Student: The target is a DUF5615 domain-containing protein. Its site mixes strand backbone, oily side chains and charges of both signs. How can a 63-residue minibinder cover the oily parts while giving the polar groups partners?

Target sequence: MSLLFDQNISFRIISKIASNFPTAKQVRQLGIENFSDIEIWQYAKQNKFTIVTFDADFFDLSNFKGHPPKIVWLRFGNTKTDFLADIINSKSSIIKAFIDSAAYSEISCLEIK

Starting binder: QTEREALQENVLEILERIDRREAERFRRSKDSYSIEELEEILEEAAQRAKGSGIPLRFRLPAQ

This is the structural model for those sequences.
């Protein structure tokens, strides 16, 4: 289960969620921080990432193109990295089920608001 | 957003896409369901939407 955090989320998130998401990456760690939204989308599809973002543009892509990739869309505003890590860690079981469980196979986007 | 409100919206998103009359009936009665009943309705609606071709959103409160 690999989360891909876009450029608007600090790469410091990665170490703070590693116990729940050990394969998570942020775009700067992959050298793709300057990719367009559609390029990040295609990278996530090819490499089996779930995109985590505050940006509505990825939700719009999800509506147009479906999944893969699945999207975790954060709608509680930008915030400190520690607070975001707390939310992701506290919701880790449902995020993992959203990604991997057959019960969620028709769900393209998890909105956390 | 509360857990109850998120579950109600998740059910409505699916029902609006697969059966608009059922969505309207659900909207009128939604506050009468327990959390457990909402979860059951959601699971059943999601199963009925299988293969619909329209991407679905699932809402989760941040708390």
């Amino acid at each position: 289960m690999s989360l891909l955090f876009d450029q608007n989320i600090s790469f410091r998130i990665i170490s703070k969620i590693a116990s729940n998401f050990p394969t998570a990456k942020q775009v700067r760690q992959l050298g793709i921080e300057n990719f367009s939204d559609i390029e990040i989308w295609q990278y996530a599809k090819q490499n089996k990432f779930t995109i985590v973002t505050f940006d509505a543009d990825f939700f719009d892509l999800s509506n147009f193109k479906g999944h893969p990739p699945k999207i975790v869309w954060l709608r509680f505003g930008n915030t400190k990295t520690d607070f975001l890590a707390d939310i992701i860690n506290s919701k880790s079981s449902i995020i993992k089920a959203f990604i991997d469980s057959a019960a969620y196979s028709e769900i393209s986007c998890l909105e956390i608001k | 957003q509360t857990e109850r409100e998120a579950l109600q919206e998740n059910v409505l998103e699916i029902l609006e896409r697969i059966d608009r009359r059922e969505a309207e009936r659900f909207r009128r009665s939604k506050d009468s369901y327990s959390i457990e009943e909402l979860e059951e309705i959601l699971e059943e609606a999601a199963q009925r939407a299988k293969g619909s071709g329209i991407p679905l959103r699932f809402r989760l409160p941040a708390q």

Tutor: We can compare each mutant with the running best, beginning with that binder. All the structures and binding outcomes here are computed predictions, not measurements.

Student: Could L42I give the binder a tighter hold on the target?

Tutor: No, the predicted hold stays similar. In the binder's third helix, leucine has no stable target contact, and its isomer isoleucine only grazes target A103 and I107. The starting binder remains the running best.

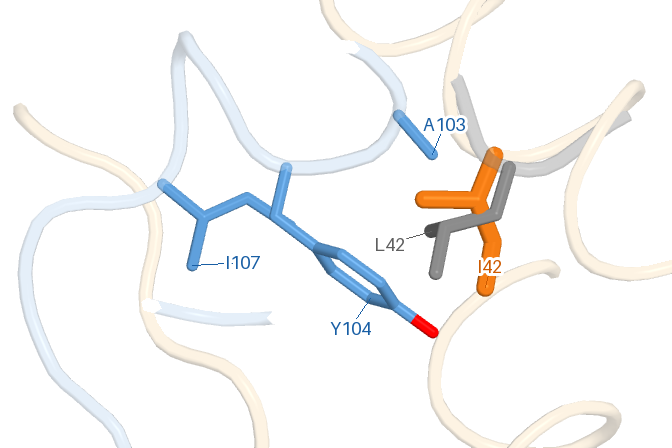
L42I near target A103, Y104 and I107, with the old binder overlaid on the new pose, the old side chain gray, the new orange and target residues blue. The close-ups each come from a single predicted structure, whose polar contacts are dashed; only those that persist from model to model count as bonds in the text.

Student: Would L42I+P55K likely compromise the hold?

Tutor: Unlikely; it is predicted to tighten greatly, making this the running best. Binder I42 now rests against target Y104, binder E39 hydrogen-bonds to that tyrosine, and binder E3 meets target I94. In the binder's loop, proline touches target N63 and G66, while lysine keeps only N63. Since L42I alone changes little, P55K seems to matter in this setting.

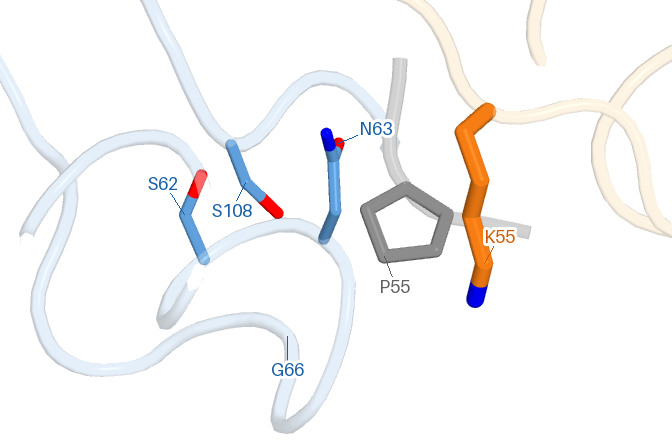
P55K beside target S62, N63, G66 and S108.

Student: Following L56F, how does the binder compare with the running best?

Tutor: It is predicted to bind far worse. The loop leucine only brushes target I107 and S108, whereas phenylalanine presses on E106 and I107 and gains a backbone hydrogen bond to S108. However, binder E39 and E3 lose target Y104 and I94, so accommodating the ring may displace the helices.

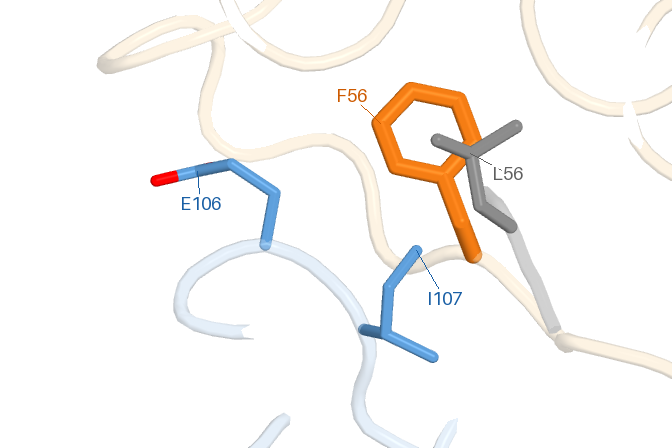
L56F beside target E106 and I107.

Student: Could Q63M tighten the hold?

Tutor: No, the modelled hold stays similar. Both side chains lie against target F83 at the binder's tail, and the oilier one brings no evident benefit. Glutamine stays.

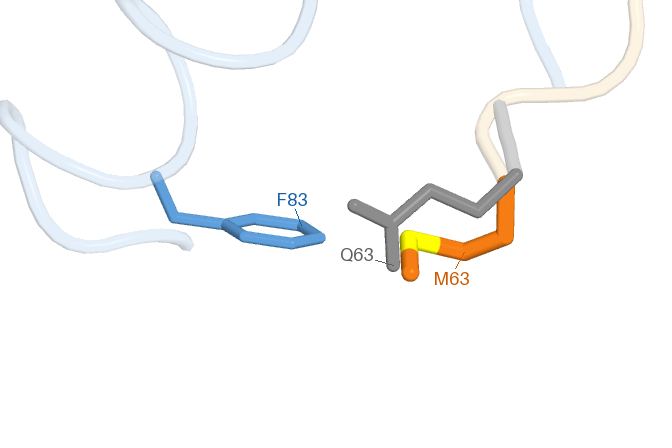
Q63M beside target F83.

Student: Would L56M likely compromise the hold?

Tutor: Yes, it is predicted to weaken. Methionine skims target I107 and S108 just as leucine does, so the contacts don't explain the loss.

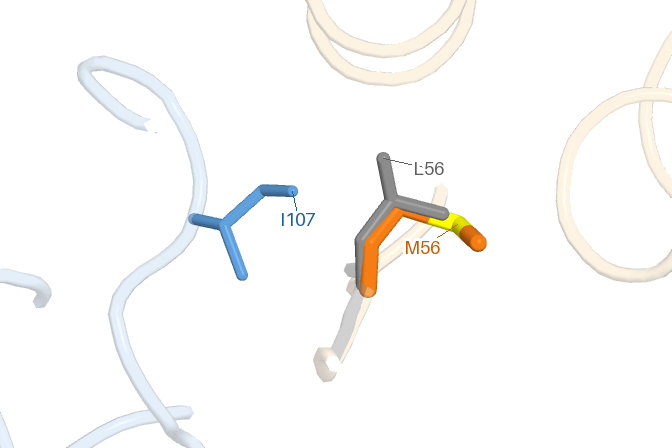
L56M near target I107.

Student: How does I42F compare with the running best?

Tutor: Its predicted binding is worse. This helix position trades target Y104 for I107, while binder E39 also loses Y104 and binder E3 loses target I94. Those last losses echo L56F, suggesting that extra bulk here disturbs how the helices sit.

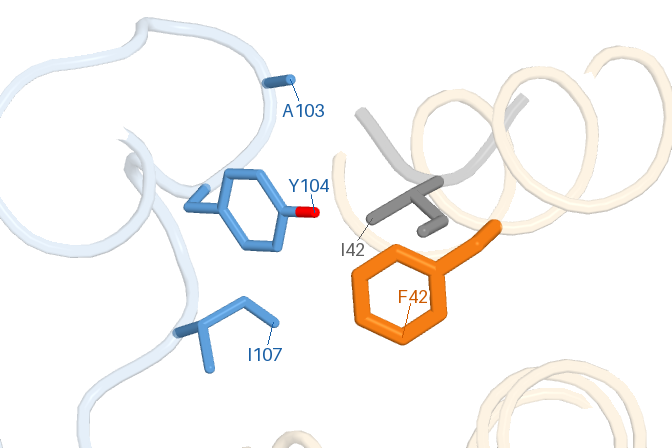
I42F among target A103, Y104 and I107.

Student: Could F58H give a tighter hold?

Tutor: No, a far looser one is predicted. In the binder's strand, phenylalanine nestles among target I94, Y104 and L110, while its backbone hydrogen-bonds to C109 and E111. The histidine mutant cannot be placed reliably, so its contacts are unknown. A smaller, polar ring probably suits this oily patch poorly.

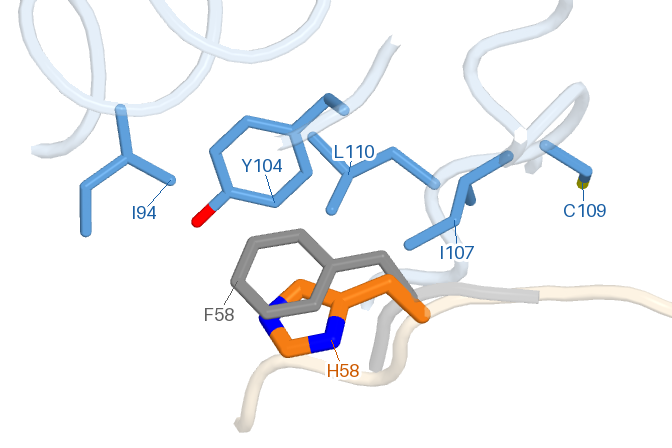
F58H with target I94, Y104, I107, C109 and L110.

Student: Would E43Q+K55P likely compromise the hold?

Tutor: Unlikely; the computed hold is about the same, and neither replacement is kept. Glutamine retains the helix's contacts with target A102 and A103, adding a hydrogen bond to the A102 backbone. Proline touches target N63 as lysine does. So lysine is not indispensable, though the two replacements could be offsetting each other.

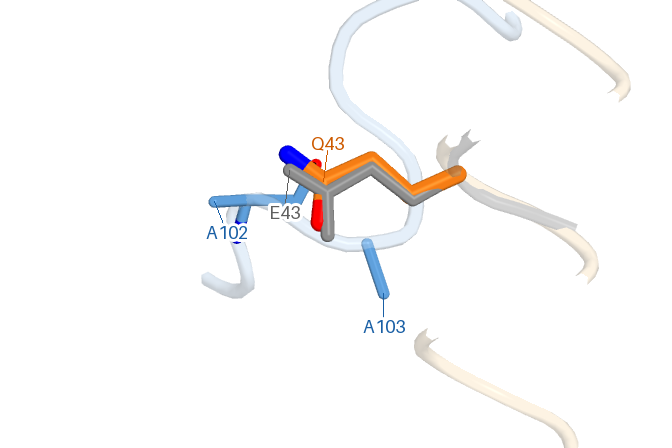
E43Q beside target A102 and A103.

Student: Following P61D, how does binding compare?

Tutor: It is predicted to be better, and this becomes the running best. Either strand residue hydrogen-bonds through its backbone to target K91, but neighboring binder L60 now gains target K91 and I112, while binder E3 loses target I94. Removing proline's constraint may let the strand settle more closely.

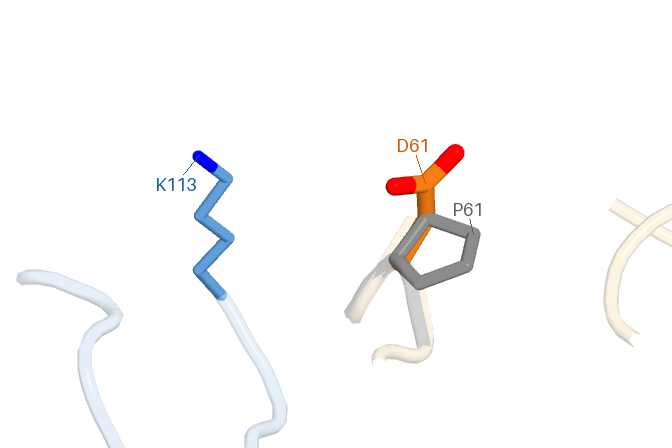
P61D near target K113.

Student: Could E39P+I42V tighten the hold?

Tutor: No, the predicted hold is far looser. Valine meets target Y104 more fully than isoleucine now does, but proline loses glutamate's hydrogen bond to Y104 and scarcely reaches it or target A103. Proline can also distort a helix, which makes it a suspect, although neither replacement is tested alone.

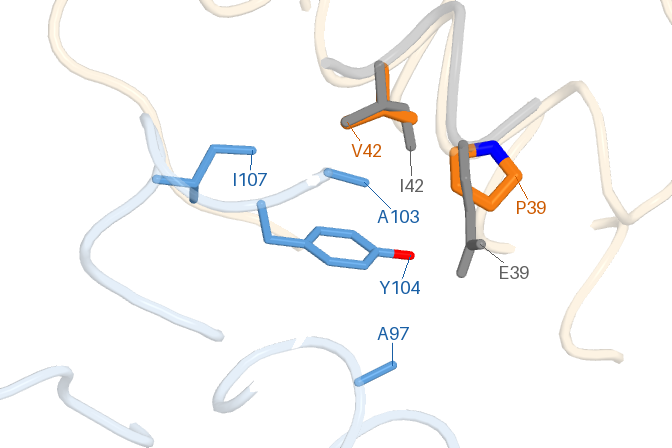
E39P+I42V near target A97, A103, Y104 and I107.

Student: Would R59I likely compromise the hold?

Tutor: Unlikely; the prediction hardly changes. This strand position gives up a salt bridge with target E111 and leans on target K113 instead. That bridge appears replaceable, but with no gain, arginine stays.

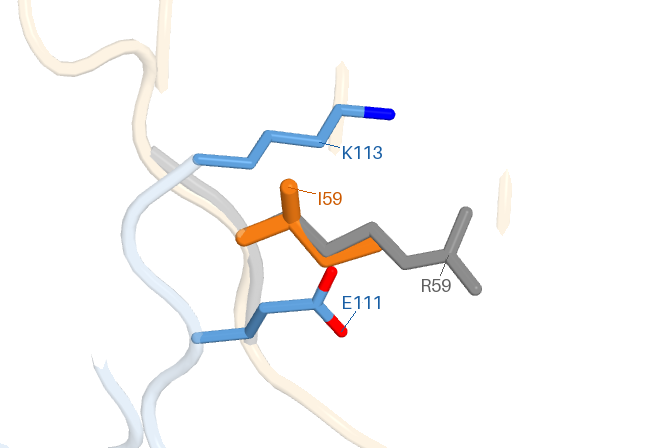
R59I beside target E111 and K113.

Student: How does L7F compare with the running best?

Tutor: It binds worse in the prediction. Leucine, in the binder's first helix, only grazes target Y104, whereas phenylalanine sits against it. The added contact doesn't explain the loss, though the ring might crowd its neighbors.

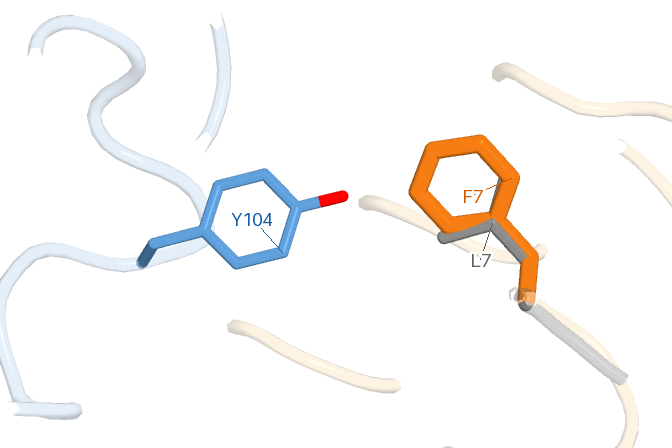
L7F beside target Y104.

Student: Could L60A give a tighter hold?

Tutor: No, a looser one is expected. Leucine reaches from the binder's strand to target K91, I94, L110 and I112, and alanine keeps only I94. The backbone hydrogen bonds to target E111 and K113 survive, which points to lost nonpolar packing as the cost.

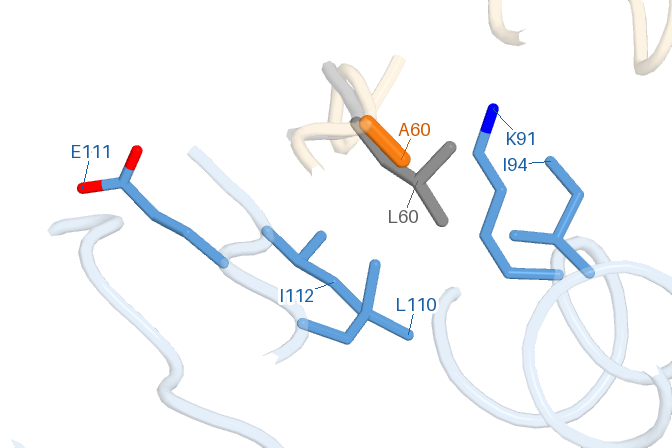
L60A among target K91, I94, L110, E111 and I112.

Student: Would R57Y likely compromise the hold?

Tutor: Yes, the modelled hold weakens. Tyrosine preserves this loop position's contacts with target F59, C109 and E111, but loses the salt bridge to E111. That pairing seems worth having, even though arginine lies near the like charge of target R75.

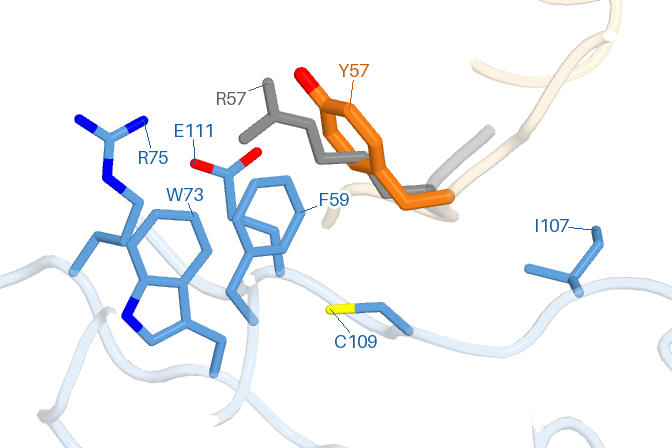
R57Y with target F59, R75, C109 and E111.

Student: Following L60W, how does the binder compare?

Tutor: Its predicted binding is far worse. Tryptophan keeps the backbone bonds and touches target K91 and I94, but loses L110 and I112, while binder F58 loses target I94. Taken with alanine, this suggests a recess that fits leucine and cannot admit a large ring.

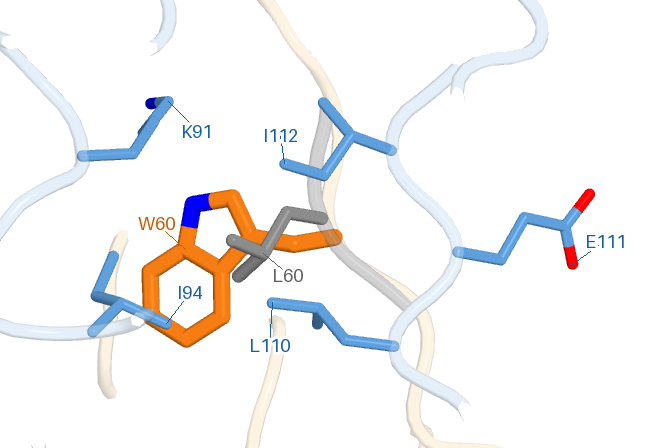
L60W among target K91, I94, L110, E111 and I112.

Student: Could L7I tighten the hold?

Tutor: Yes, a tighter hold is predicted, and this becomes the running best. Isoleucine only brushes target I94 and Y104, where leucine brushes Y104. Elsewhere, binder E3 gains target I94 and a hydrogen bond to S93, and binder Q47 meets target E106. Branching nearer the backbone may seat the helices better without phenylalanine's bulk.

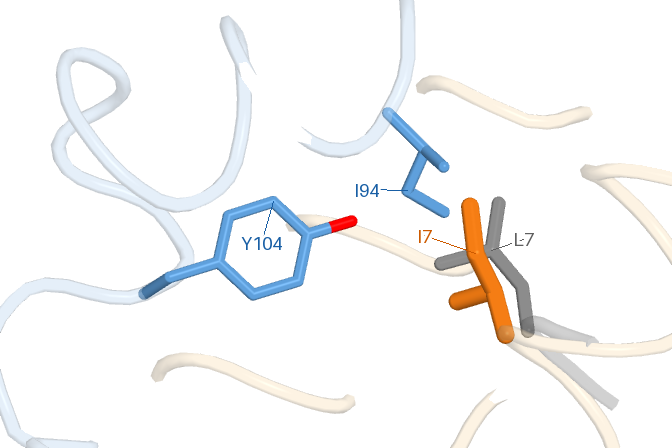
L7I near target I94 and Y104.

Student: Would E40D+E43Q likely compromise the hold?

Tutor: Unlikely; it is expected to stay about the same, and neither is kept. Binder position 40, in the third helix, has no lasting target contact either way. Binder Q43 keeps target A103 and again hydrogen-bonds to the A102 backbone. An exposed hydrogen bond may merely replace one with water.

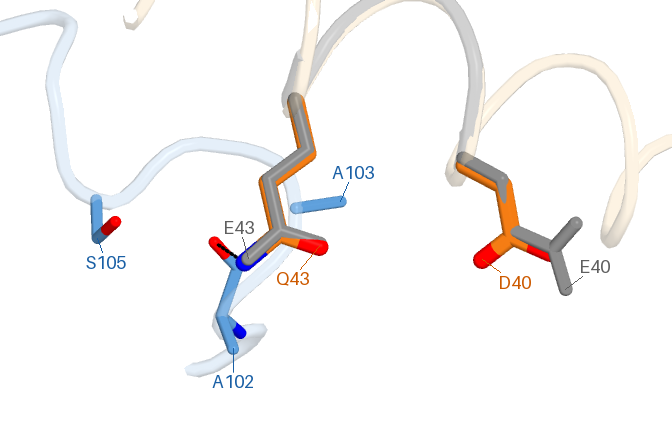
E40D+E43Q with target A102, A103 and S105.

Student: How does D61T compare with the running best?

Tutor: It is predicted to bind comparably, so aspartate stays. Threonine keeps the backbone hydrogen bond to target K91, and binder A62 gains target I87. The benefit of P61D therefore probably owes more to removing proline than to adding charge.

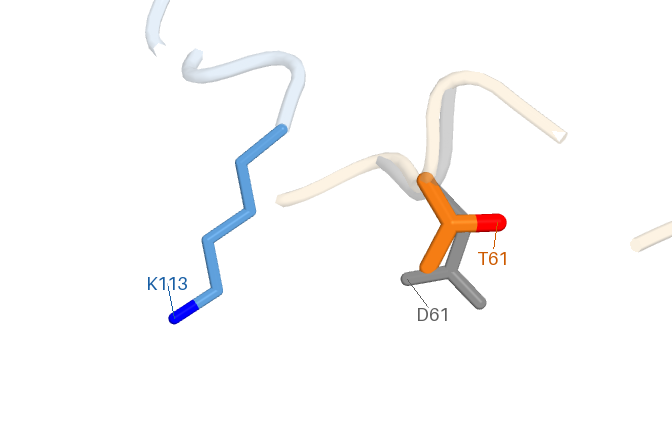
D61T near target K113.

Student: Could E39I+R57F give a tighter hold?

Tutor: No, the computed hold is far looser. Isoleucine loses the helix's hydrogen bond to target Y104. Phenylalanine keeps target C109 but loses F59 and the E111 salt bridge, and binder E3 lets go of target S93 and I94. Both replacements remove polar partners, and their shares of the loss cannot be separated.

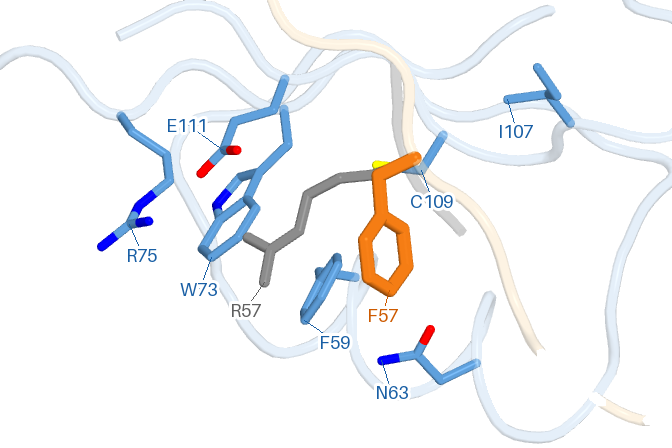
R57F with target F59, R75, C109 and E111.

Student: Which design is best overall?

Tutor: The one carrying L7I+L42I+P55K+P61D. It is predicted to bind far better than the start, with a confidently modelled interface.

Final binder: QTEREAIQENVLEILERIDRREAERFRRSKDSYSIEELEEIIEEAAQRAKGSGIKLRFRLDAQ

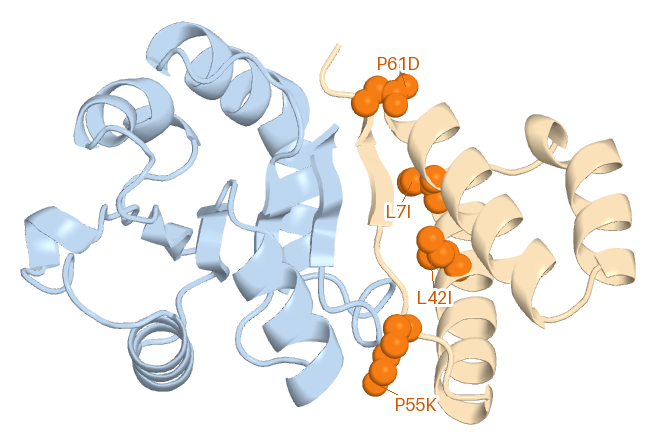
The final complex, with the target pale blue, the binder pale orange and side chains that differ from the start as orange spheres.

Student: What does this target want from a binder?

Tutor: The predictions favor a strand whose backbone pairs with target C109, E111 and K113. From it, binder F58 supplies a nonpolar ring to target I94, F98, Y104 and L110, and binder L60 a medium aliphatic side chain to target K91, I94, L110 and I112. Binder position 61 does better without proline, with aspartate or threonine serving alike.

Around that strand, they favor a positive binder R57 opposite target E111, and compact aliphatic side chains at binder I7, I42 and L56. Binder E39 as a hydrogen-bond partner for target Y104 also looks valuable, though it is never changed alone, and the value of binder K55 seems to depend on context. The replacements tried at binder positions 40, 43, 59 and 63 appear tolerated.

They disfavor aromatic rings at binder positions 7, 42, 56 and 57, methionine at 56, histidine at 58, and a much smaller or larger side chain at 60. Extra local contact appears to be a poor trade when it costs the helices their contacts with target I94 and Y104.